# Replacements in a nanobody against a Fulvivirgaceae effector binding domain protein

The starting design is a nanobody (VHH) directed at an integron-associated effector binding protein domain-containing protein from Fulvivirgaceae, or possibly one domain of it.

Target: MEKITVQTPIQLVAKQVKTFPAGIGETFDHLANVLPHSMSRAYYGISWMEGEDIIYYAAAQQQHSEEIDQFALEPWTIESGDYLSITVLNWRSKTDSIKDVFHDLMQDKRIDDTKPCVEWYVSDYKMLCMIKLRDQ

Starting nanobody: QVQLQESGGGLVQAGGSLRLSCAASGSISNIIAVGWYRQAPGKQRELLASILSNGPPLYADSVKDRFTISRDNAKNTVYLQINSLKPEDTAVYYCNSPVRRGSLSSEEYWGQGTQVTVSS

Predicted structure:
């Protein structure tokens, strides 16, 4: 577990994976296919609980404000501040274990449990599972 | 293919500063981010800072008050300003970049490293 700081907010464009847990890869592929300059964007997963349901959004960095309406996407902001993170190596072969990684993060008393789970897909090999820390 | 070349390391007294450079060349249009790492003898390589191609920097908590990452797009170069140096900052400093190869597919490239030595 490592603390990291996001210096300023990260603006995203997002699409809900309504078939969650199915359809995650297809939704990221959709984003990469429709967004211009998709090869220079970072990609994220954003999720939280509503009742017993998991809400999941596939997201990419926003480059222009028009993209929300132009591509029928939703805005999302990764807040600035301190995050508790776990790095997952070789994540493509371990996708079922990601929920267990978030279970471990959620046991830490420093997390703000009102904030979403953030997945940062750094590369084919590495991704970060992150939850924002309380401001104290 | 992407090549990363670090420079700016050297010997410096405690309390001093250095500016490290990571120059990128080759097929650089698909670079997602540039990160700085260091590895001290007998220790694991650790992330210090990363800067997105079109987004903000991210810092490890241990260095966020002393280190600053910045980007000069005209020179395809990312800098790490390292201030208030301590003997425990002695390490080889590496830059790293994930480069997009397809939809959600990317590969990481590493430079050869630059030595920073902080004398007491």
């Amino acid at each position: 577990m490592e603390k990291i700081t996001v210096q300023t907010p990260i603006q995203l464009v997002a699409k809900q994976v309504k078939t969650f847990p199915a359809g995650i890869g297809e939704t990221f592929d959709h984003l990469a296919n429709v967004l211009p300059h998709s090869m220079s964007r970072a990609y994220y997963g954003i999720s939280w609980m509503e009742g017993e349901d998991i809400i999941y959004y596939a997201a990419a960095q926003q480059q222009h404000s028009e993209e929300i309406d132009q591509f029928a996407l939703e805005p999302w902001t990764i807040e600035s501040g301190d995050y508790l993170s776990i790095t997952v190596l070789n994540w493509r072969s371990k996708t079922d274990s990601i929920k267990d990684v978030f279970h471990d993060l959620m046991q830490d008393k420093r997390i703000d449990d009102t904030k979403p789970c953030v997945e940062w897909y750094v590369s084919d090999y590495k991704m970060l599972c992150m939850i924002k820390l309380r401001d104290q | 293919q992407v090549q990363l070349q670090e420079s700016g390391g050297g010997l410096v007294q405690a309390g001093g500063s250095l500016r490290l450079s990571c120059a990128a060349s080759g097929s650089i249009s698909n670079i997602i981010a540039v990160g700085w790492y260091r590895q001290a003898p007998g220790k694991q390589r650790e992330l210090l800072a990363s800067i997105l191609s079109n987004g903000p920097p991210l810092y490890a908590d241990s260095v966020k008050d002393r280190f600053t990452i910045s980007r000069d797009n005209a020179k395809n170069t990312v800098y790490l300003q390292i201030n208030s140096l301590k003997p425990e900052d002695t390490a080889v400093y590496y830059c790293n970049s994930p480069v997009r190869r397809g939809s959600l597919s990317s590969e990481e490239y590493w430079g050869q490293g630059t030595q920073v030595t902080v004398s007491s």

Nothing here was tested at the bench: all structures and effects on binding are model predictions. Numbering is sequential along each chain, not by an antibody scheme.

The nanobody's CDR2 pairs backbone to backbone with target Thr5 and Gln7, while CDR1 rests on target Met39 and Ala42. CDR3 reaches target Phe28, Tyr43, Arg92 and the stretch from Val122 to Lys126. Framework residues Asp61 and Lys64 form salt bridges with target Lys3 and Asp82, respectively.

Each mutant is built from and compared with the reference, the best design so far. Replacements are always in the nanobody.

## p.Leu52Pro

Leu52 in CDR2 only grazes target Ala42, Tyr44, Gln61 and Trp120. With proline, the nanobody is predicted to bind worse, and no reliable pose emerges. Proline removes a backbone NH and restricts the chain, which may distort CDR2.

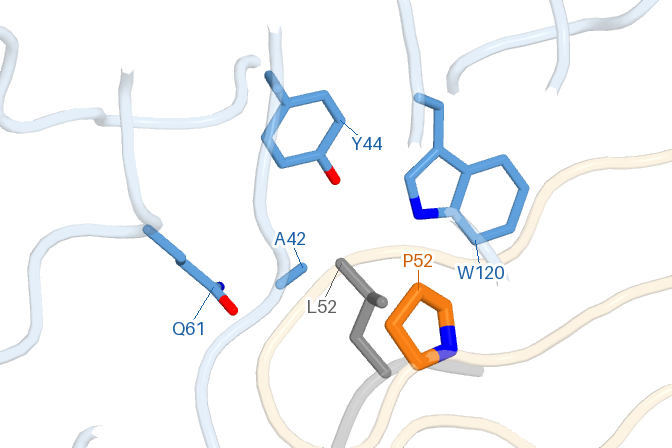
p.Leu52Pro near target Ala42, Tyr44, Gln61 and Trp120, with the old side chain gray, the new one orange and target residues blue. The close-ups each come from a single predicted structure, whose polar contacts are dashed; some don't hold up in repeat predictions, and the text doesn't count them.

## p.Ile32Phe

Ile32 in CDR1 rests against target Ala42. The mutant comes out far ahead in the prediction and becomes the reference. Phe32 covers target Ser40, Arg41 and Ala42, so the broad ring probably fits this loop more fully. CDR3 adjusts too: Ser103 gains target Phe28, and Leu104 trades target Tyr43 for Trp91 and Tyr121.

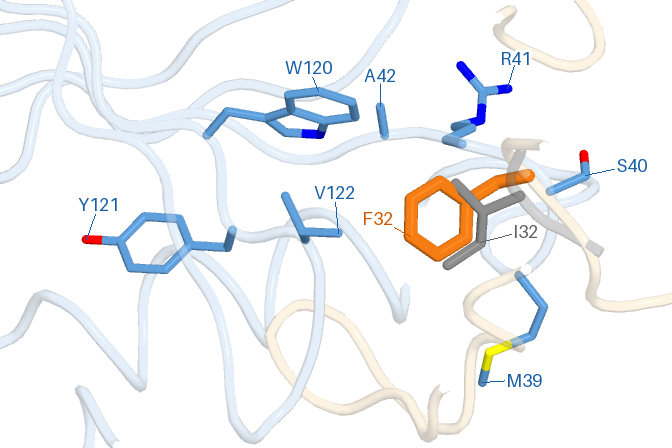
p.Ile32Phe beside target Ser40, Arg41 and Ala42.

## p.Phe32Arg and p.Ser105His

Phe32 lies on target residues 40 to 42, and Ser105 in CDR3 hydrogen-bonds to target Asp124. This double mutant is far less likely to bind, by the model, which cannot place it with confidence. Losing the ring or crowding the serine's site could each be responsible.

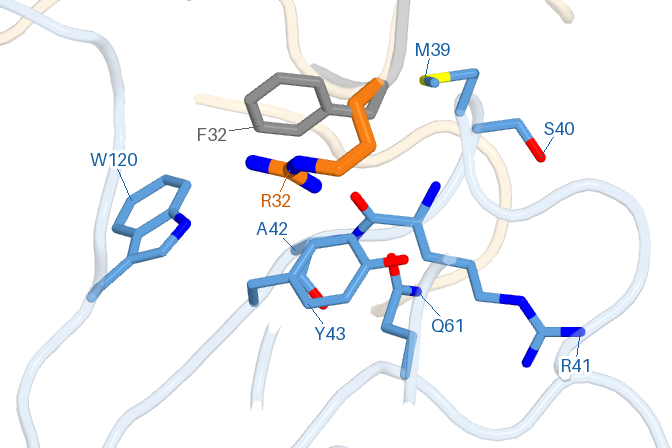
p.Phe32Arg overlaid on the reference pose, near target Ser40, Arg41 and Ala42.

## p.Ser105Tyr

Here only Ser105, the hydrogen-bond partner of target Asp124, changes. Tyrosine is predicted to be very harmful, leaving no dependable pose. Its hydroxyl sits much farther from the backbone, so it probably cannot make the same bond, and the ring may not fit.

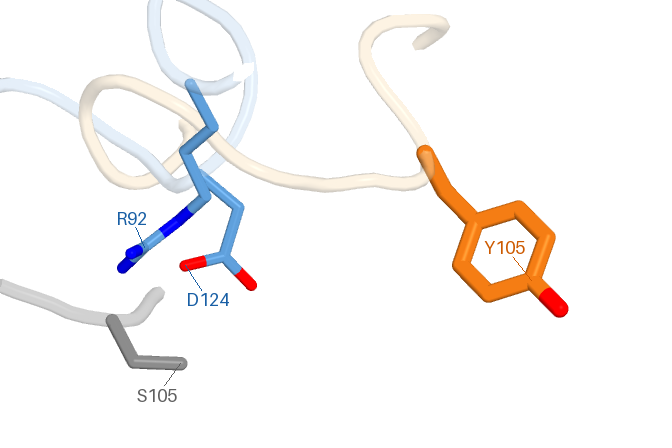
p.Ser105Tyr overlaid on the reference pose, with target Arg92 and Asp124.

## p.Arg101Met and p.Ser105Tyr

Arg101 in CDR3 brushes target Met39, while Ser105 bonds to target Asp124. The pair underperforms badly in silico, without a convincing pose. Since p.Ser105Tyr does this alone, the methionine's own effect remains unknown.

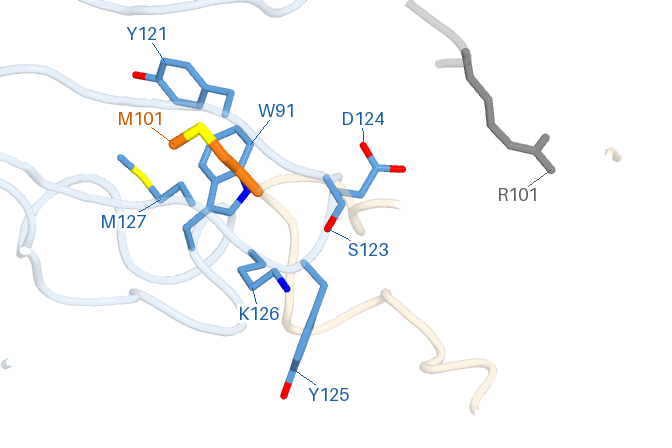
p.Arg101Met overlaid on the reference pose, near target Tyr121, Ser123 and Asp124.

## p.Leu58Asp

Leu58 in CDR2 contacts target Ile4. The aspartate mutant is predicted to bind far worse, and its placement is uncertain. This hydrophobic spot probably offers a carboxylate little compensation for shedding water.

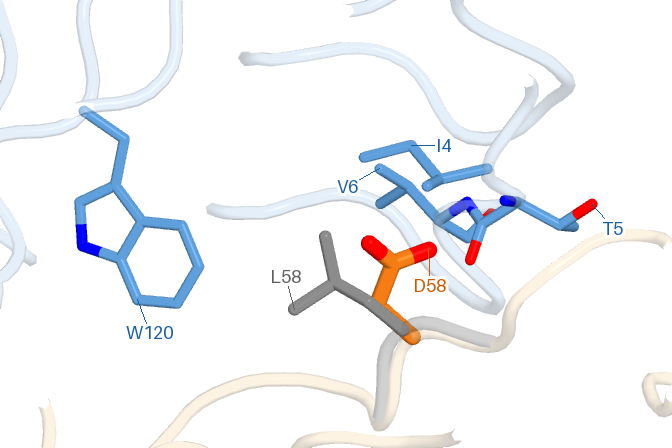
p.Leu58Asp overlaid on the reference pose, with target Ile4, Val6 and Trp120.

## p.Ser103Tyr

Ser103 in CDR3 sits against target Phe28 and Tyr43 and hydrogen-bonds to target Asp29. Tyrosine falls far behind in the prediction, with no trustworthy pose. Despite the aromatic neighbours, there may be room only for a small polar side chain beside this helix.

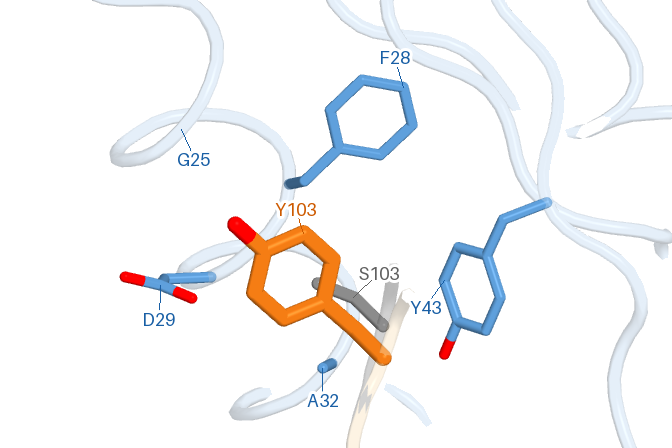
p.Ser103Tyr among target Phe28, Asp29, Ala32 and Tyr43.

## p.Ser29Leu

Ser29 in CDR1 makes only glancing contact with target Ser40. By the model, the leucine mutant is much less likely to bind, and it has no well-defined pose. So faint a contact does not explain the loss.

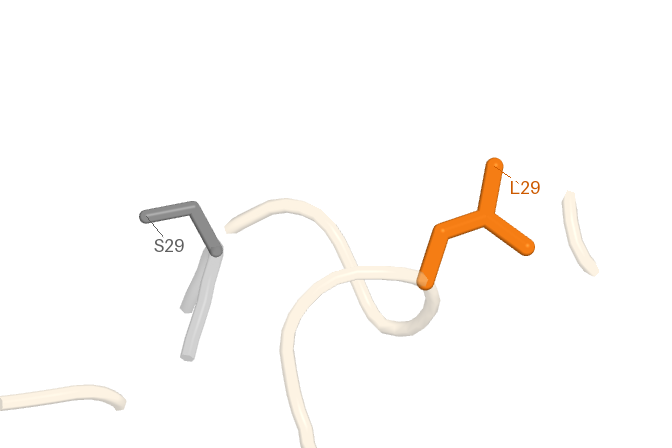
p.Ser29Leu overlaid on the reference pose, with no target residue close enough to draw.

## p.Ser29Asn

The same serine, at the fringe of target Ser40, now becomes asparagine. The replacement is predicted to be harmless but no improvement, and the reference stands. Asn29 skims target Ser40 just as lightly. Asparagine is close to leucine in size, so polarity or loop conformation may matter more here than bulk.

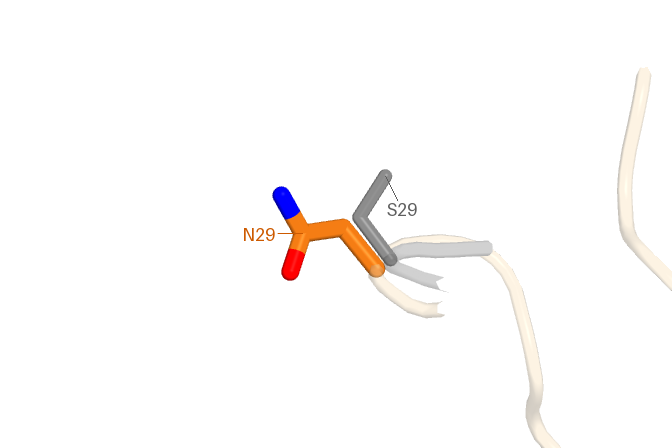
p.Ser29Asn, with no target residue close enough to draw.

## p.Asn30Ser

Asn30 in CDR1 leans on target Met39. With serine, the design underperforms severely in silico and yields no credible pose. The shorter side chain may fail to reach the methionine or to support the loop's shape.

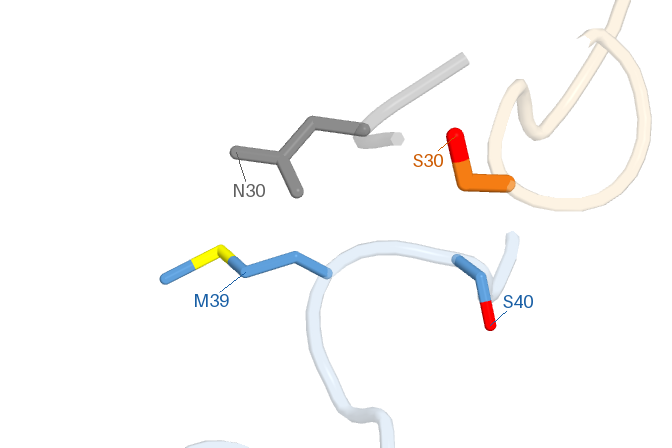
p.Asn30Ser overlaid on the reference pose, beside target Met39 and Ser40.

## p.Pro57Thr

Pro57 in CDR2 lies against target Gln7 and shares a backbone hydrogen bond with it. The mutant is predicted to bind far better and takes over as the reference.

Thr57 keeps that bond and adds one from its backbone to target Thr8. Nanobody Ser53 and Asn54 gain hydrogen bonds to the backbone of target Ser40 and Gln62, respectively. Tyr59 now touches target Gln7, while Pro56 leaves target Thr8. Removing the proline frees an NH and loosens the chain, which probably lets CDR2 settle more closely.

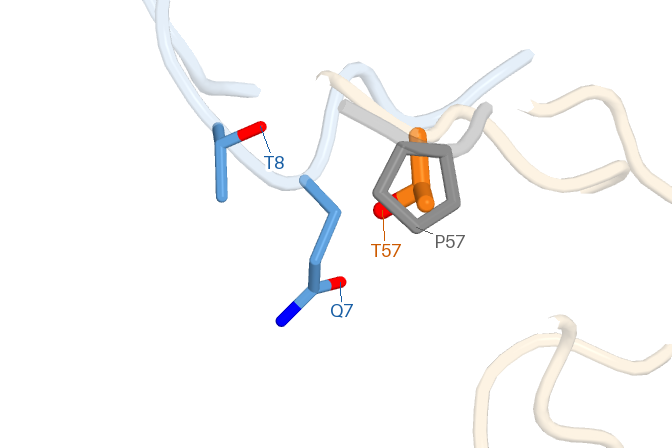
p.Pro57Thr alongside target Gln7 and Thr8.

## p.Tyr59Ile and p.Ser106Ala

Tyr59 in CDR2 pairs with the backbone of target Thr5 and touches target Gln7. Ser106 in CDR3 hydrogen-bonds to the backbone of target Val122 and, through its own backbone, to target Asp124. The double mutant outperforms the reference in silico, and both replacements are carried forward.

Ile59 keeps the tyrosine's contacts, and Thr57 gains another hydrogen bond to target Gln7. Ala106 loses the Val122 bond, retains those to Asp124 and nestles against target Ser123. Isoleucine's preference for strands or alanine's compact fit might help, but neither is tried alone.

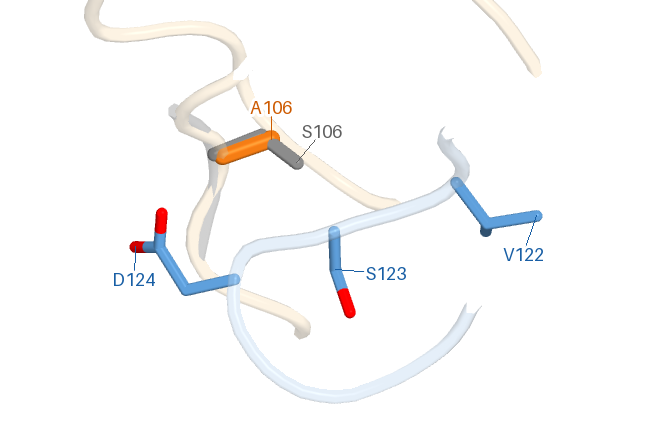
p.Ser106Ala next to target Val122, Ser123 and Asp124.

## p.Leu58Ser

In the current reference, Leu58 contacts target Val6 and Trp120. Serine is predicted to be highly harmful, and the model finds no secure pose. Since both a charged and a neutral polar residue fare poorly here, lost hydrophobic packing is the likely cause.

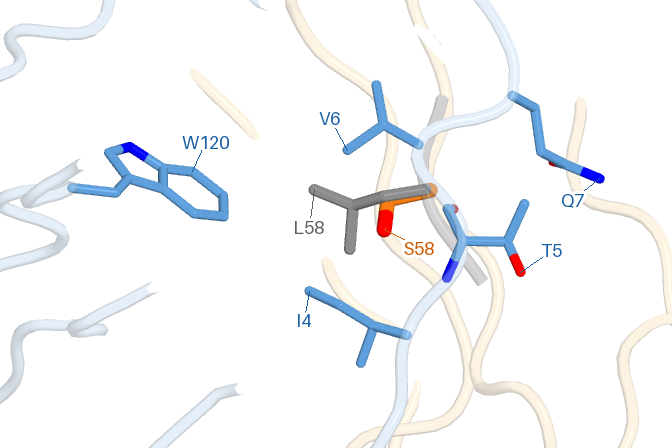
p.Leu58Ser overlaid on the reference pose, with target Ile4, Val6 and Trp120.

## p.Leu104Phe

Leu104 in CDR3 sits among target Phe28, Trp91 and Tyr121, with its backbone bonded to target Arg92. The mutant comes out about level in the prediction, so leucine stays. Phe104 keeps those aromatic contacts and adds target Tyr43, but loses the Arg92 bond. Ser103 also slips off target Phe28, and Ala106 off target Ser123, so gains and losses may cancel.

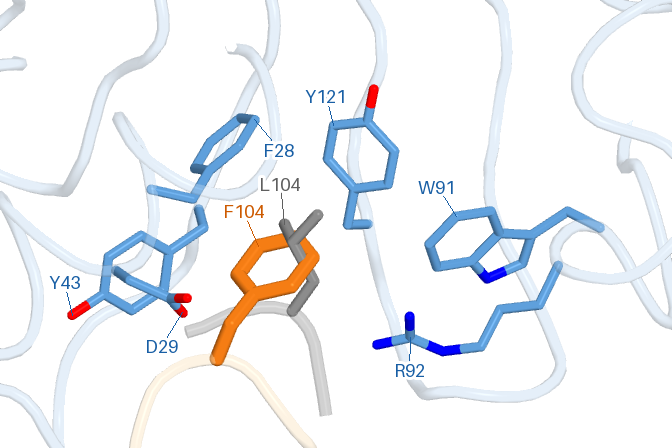
p.Leu104Phe among target Phe28, Tyr43, Trp91, Arg92 and Tyr121.

## p.Pro56Met

Pro56 in CDR2 rests on target Ile10. Methionine leaves the nanobody predicted to bind much worse. It touches target Pro9 as well as Ile10, but the hydrogen bonds from Asn54 to target Gln62 and from Thr57 to target Thr8 disappear. Unlike its neighbour at 57, this proline may hold the loop in a useful shape.

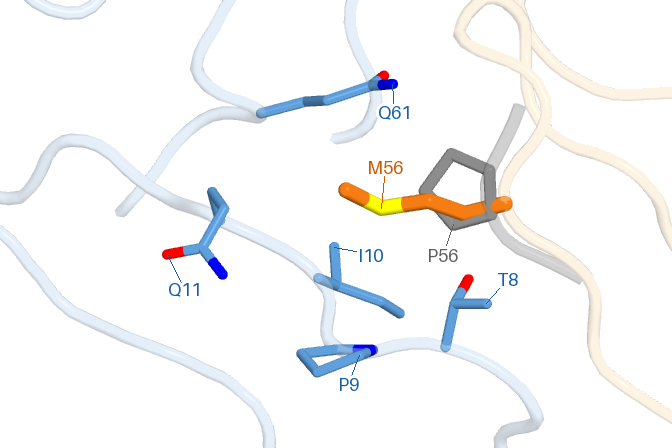
p.Pro56Met near target Thr8, Pro9 and Ile10.

## p.Arg100Glu

Arg100 in CDR3 lies against target Met39 and Tyr43 and hydrogen-bonds to the backbone of target Arg41. The glutamate mutant is far less likely to bind, by the model, and its pose is unresolved. Glutamate is shorter and cannot donate a hydrogen bond to a backbone carbonyl, as arginine presumably does.

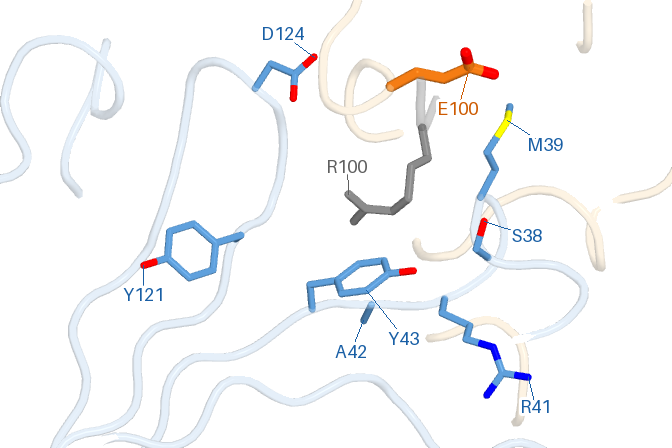
p.Arg100Glu overlaid on the reference pose, with target Met39, Arg41 and Tyr43.

## p.Ser50Gly and p.Leu52Phe

In CDR2, Ser50 scarcely reaches target Trp120, while Leu52 now fits against target Ile10, Gln61 and Trp120. Together the replacements come out behind in the prediction and are dropped.

Gly50 has no stable target contact. Phe52 exchanges target Gln61 for Ala42 and Tyr44, while Ser53 and Asn54 pick up contacts with Gln61. The contacts offer no clear explanation, and either glycine's flexibility or the ring's bulk could be the cost.

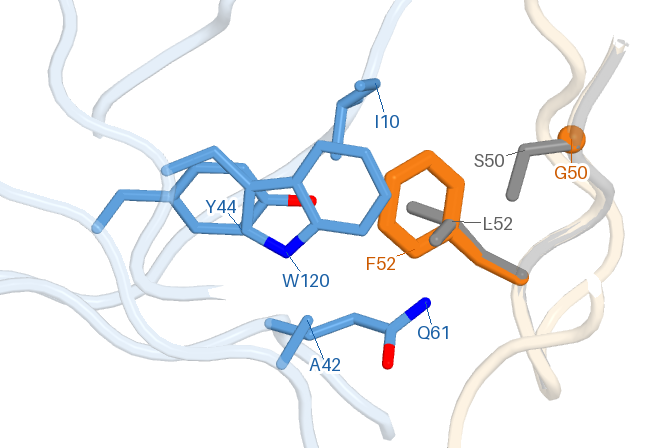
p.Leu52Phe and p.Ser50Gly near target Ile10, Ala42, Tyr44, Gln61 and Trp120.

## p.Arg100Ile

Arg100, which spans target Met39, Tyr43 and the Arg41 backbone, now becomes isoleucine. The mutant underperforms by a wide margin in silico. Ile100 retains only target Met39. Ser103 shifts its packing from target Phe28 to Asp29, and Leu104 gains target Tyr43. Taken with the glutamate mutant, this suggests that arginine's reach and hydrogen bonding matter, and that merely avoiding negative charge is not enough.

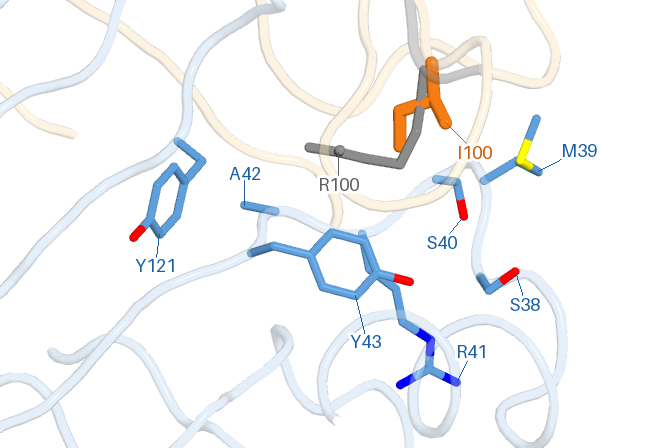
p.Arg100Ile near target Met39, Arg41 and Tyr43.

## The final design and what this target wants

The best design carries p.Ile32Phe, p.Pro57Thr, p.Tyr59Ile and p.Ser106Ala. It is predicted to bind far better than the start, with a confidently modelled interface.

Final nanobody: QVQLQESGGGLVQAGGSLRLSCAASGSISNIFAVGWYRQAPGKQRELLASILSNGPTLIADSVKDRFTISRDNAKNTVYLQINSLKPEDTAVYYCNSPVRRGSLSAEEYWGQGTQVTVSS

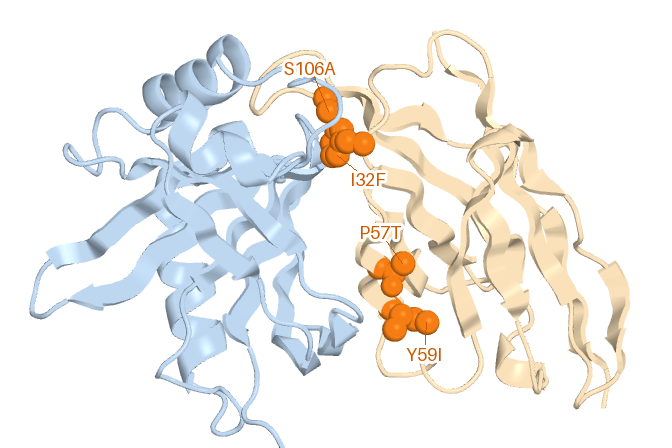
The final complex, with the target pale blue, the nanobody pale orange and side chains that differ from the start as orange spheres.

In CDR1, the predictions favor an aromatic ring at 32 over target residues 40 to 42, and Asn30 against target Met39. Position 29 accepts serine or asparagine, but not leucine.

In CDR2, they favor backbone pairing with target Thr5 and Gln7, with threonine at 57 and proline kept at 56. Position 58 wants a hydrophobic side chain for target Val6 and Trp120. Leucine remains the preferred choice at 52, and Ile59 is supported only together with Ala106.

In CDR3, they favor Arg100 reaching the target's Arg41 backbone, and small hydrogen-bonding serines at 103 and 105 facing target Asp29 and Asp124. Between them, leucine or phenylalanine at 104 suits the target's aromatic cluster. The salt bridges from nanobody Asp61, Lys64 and Glu108 persist, though none is probed.

The predictions argue against polar residues at 58, tyrosine at 103 or 105, proline at 52, and trading Arg100 for an acidic or purely hydrophobic residue. They also disfavor extra packing that costs neighbouring hydrogen bonds, as with methionine at 56.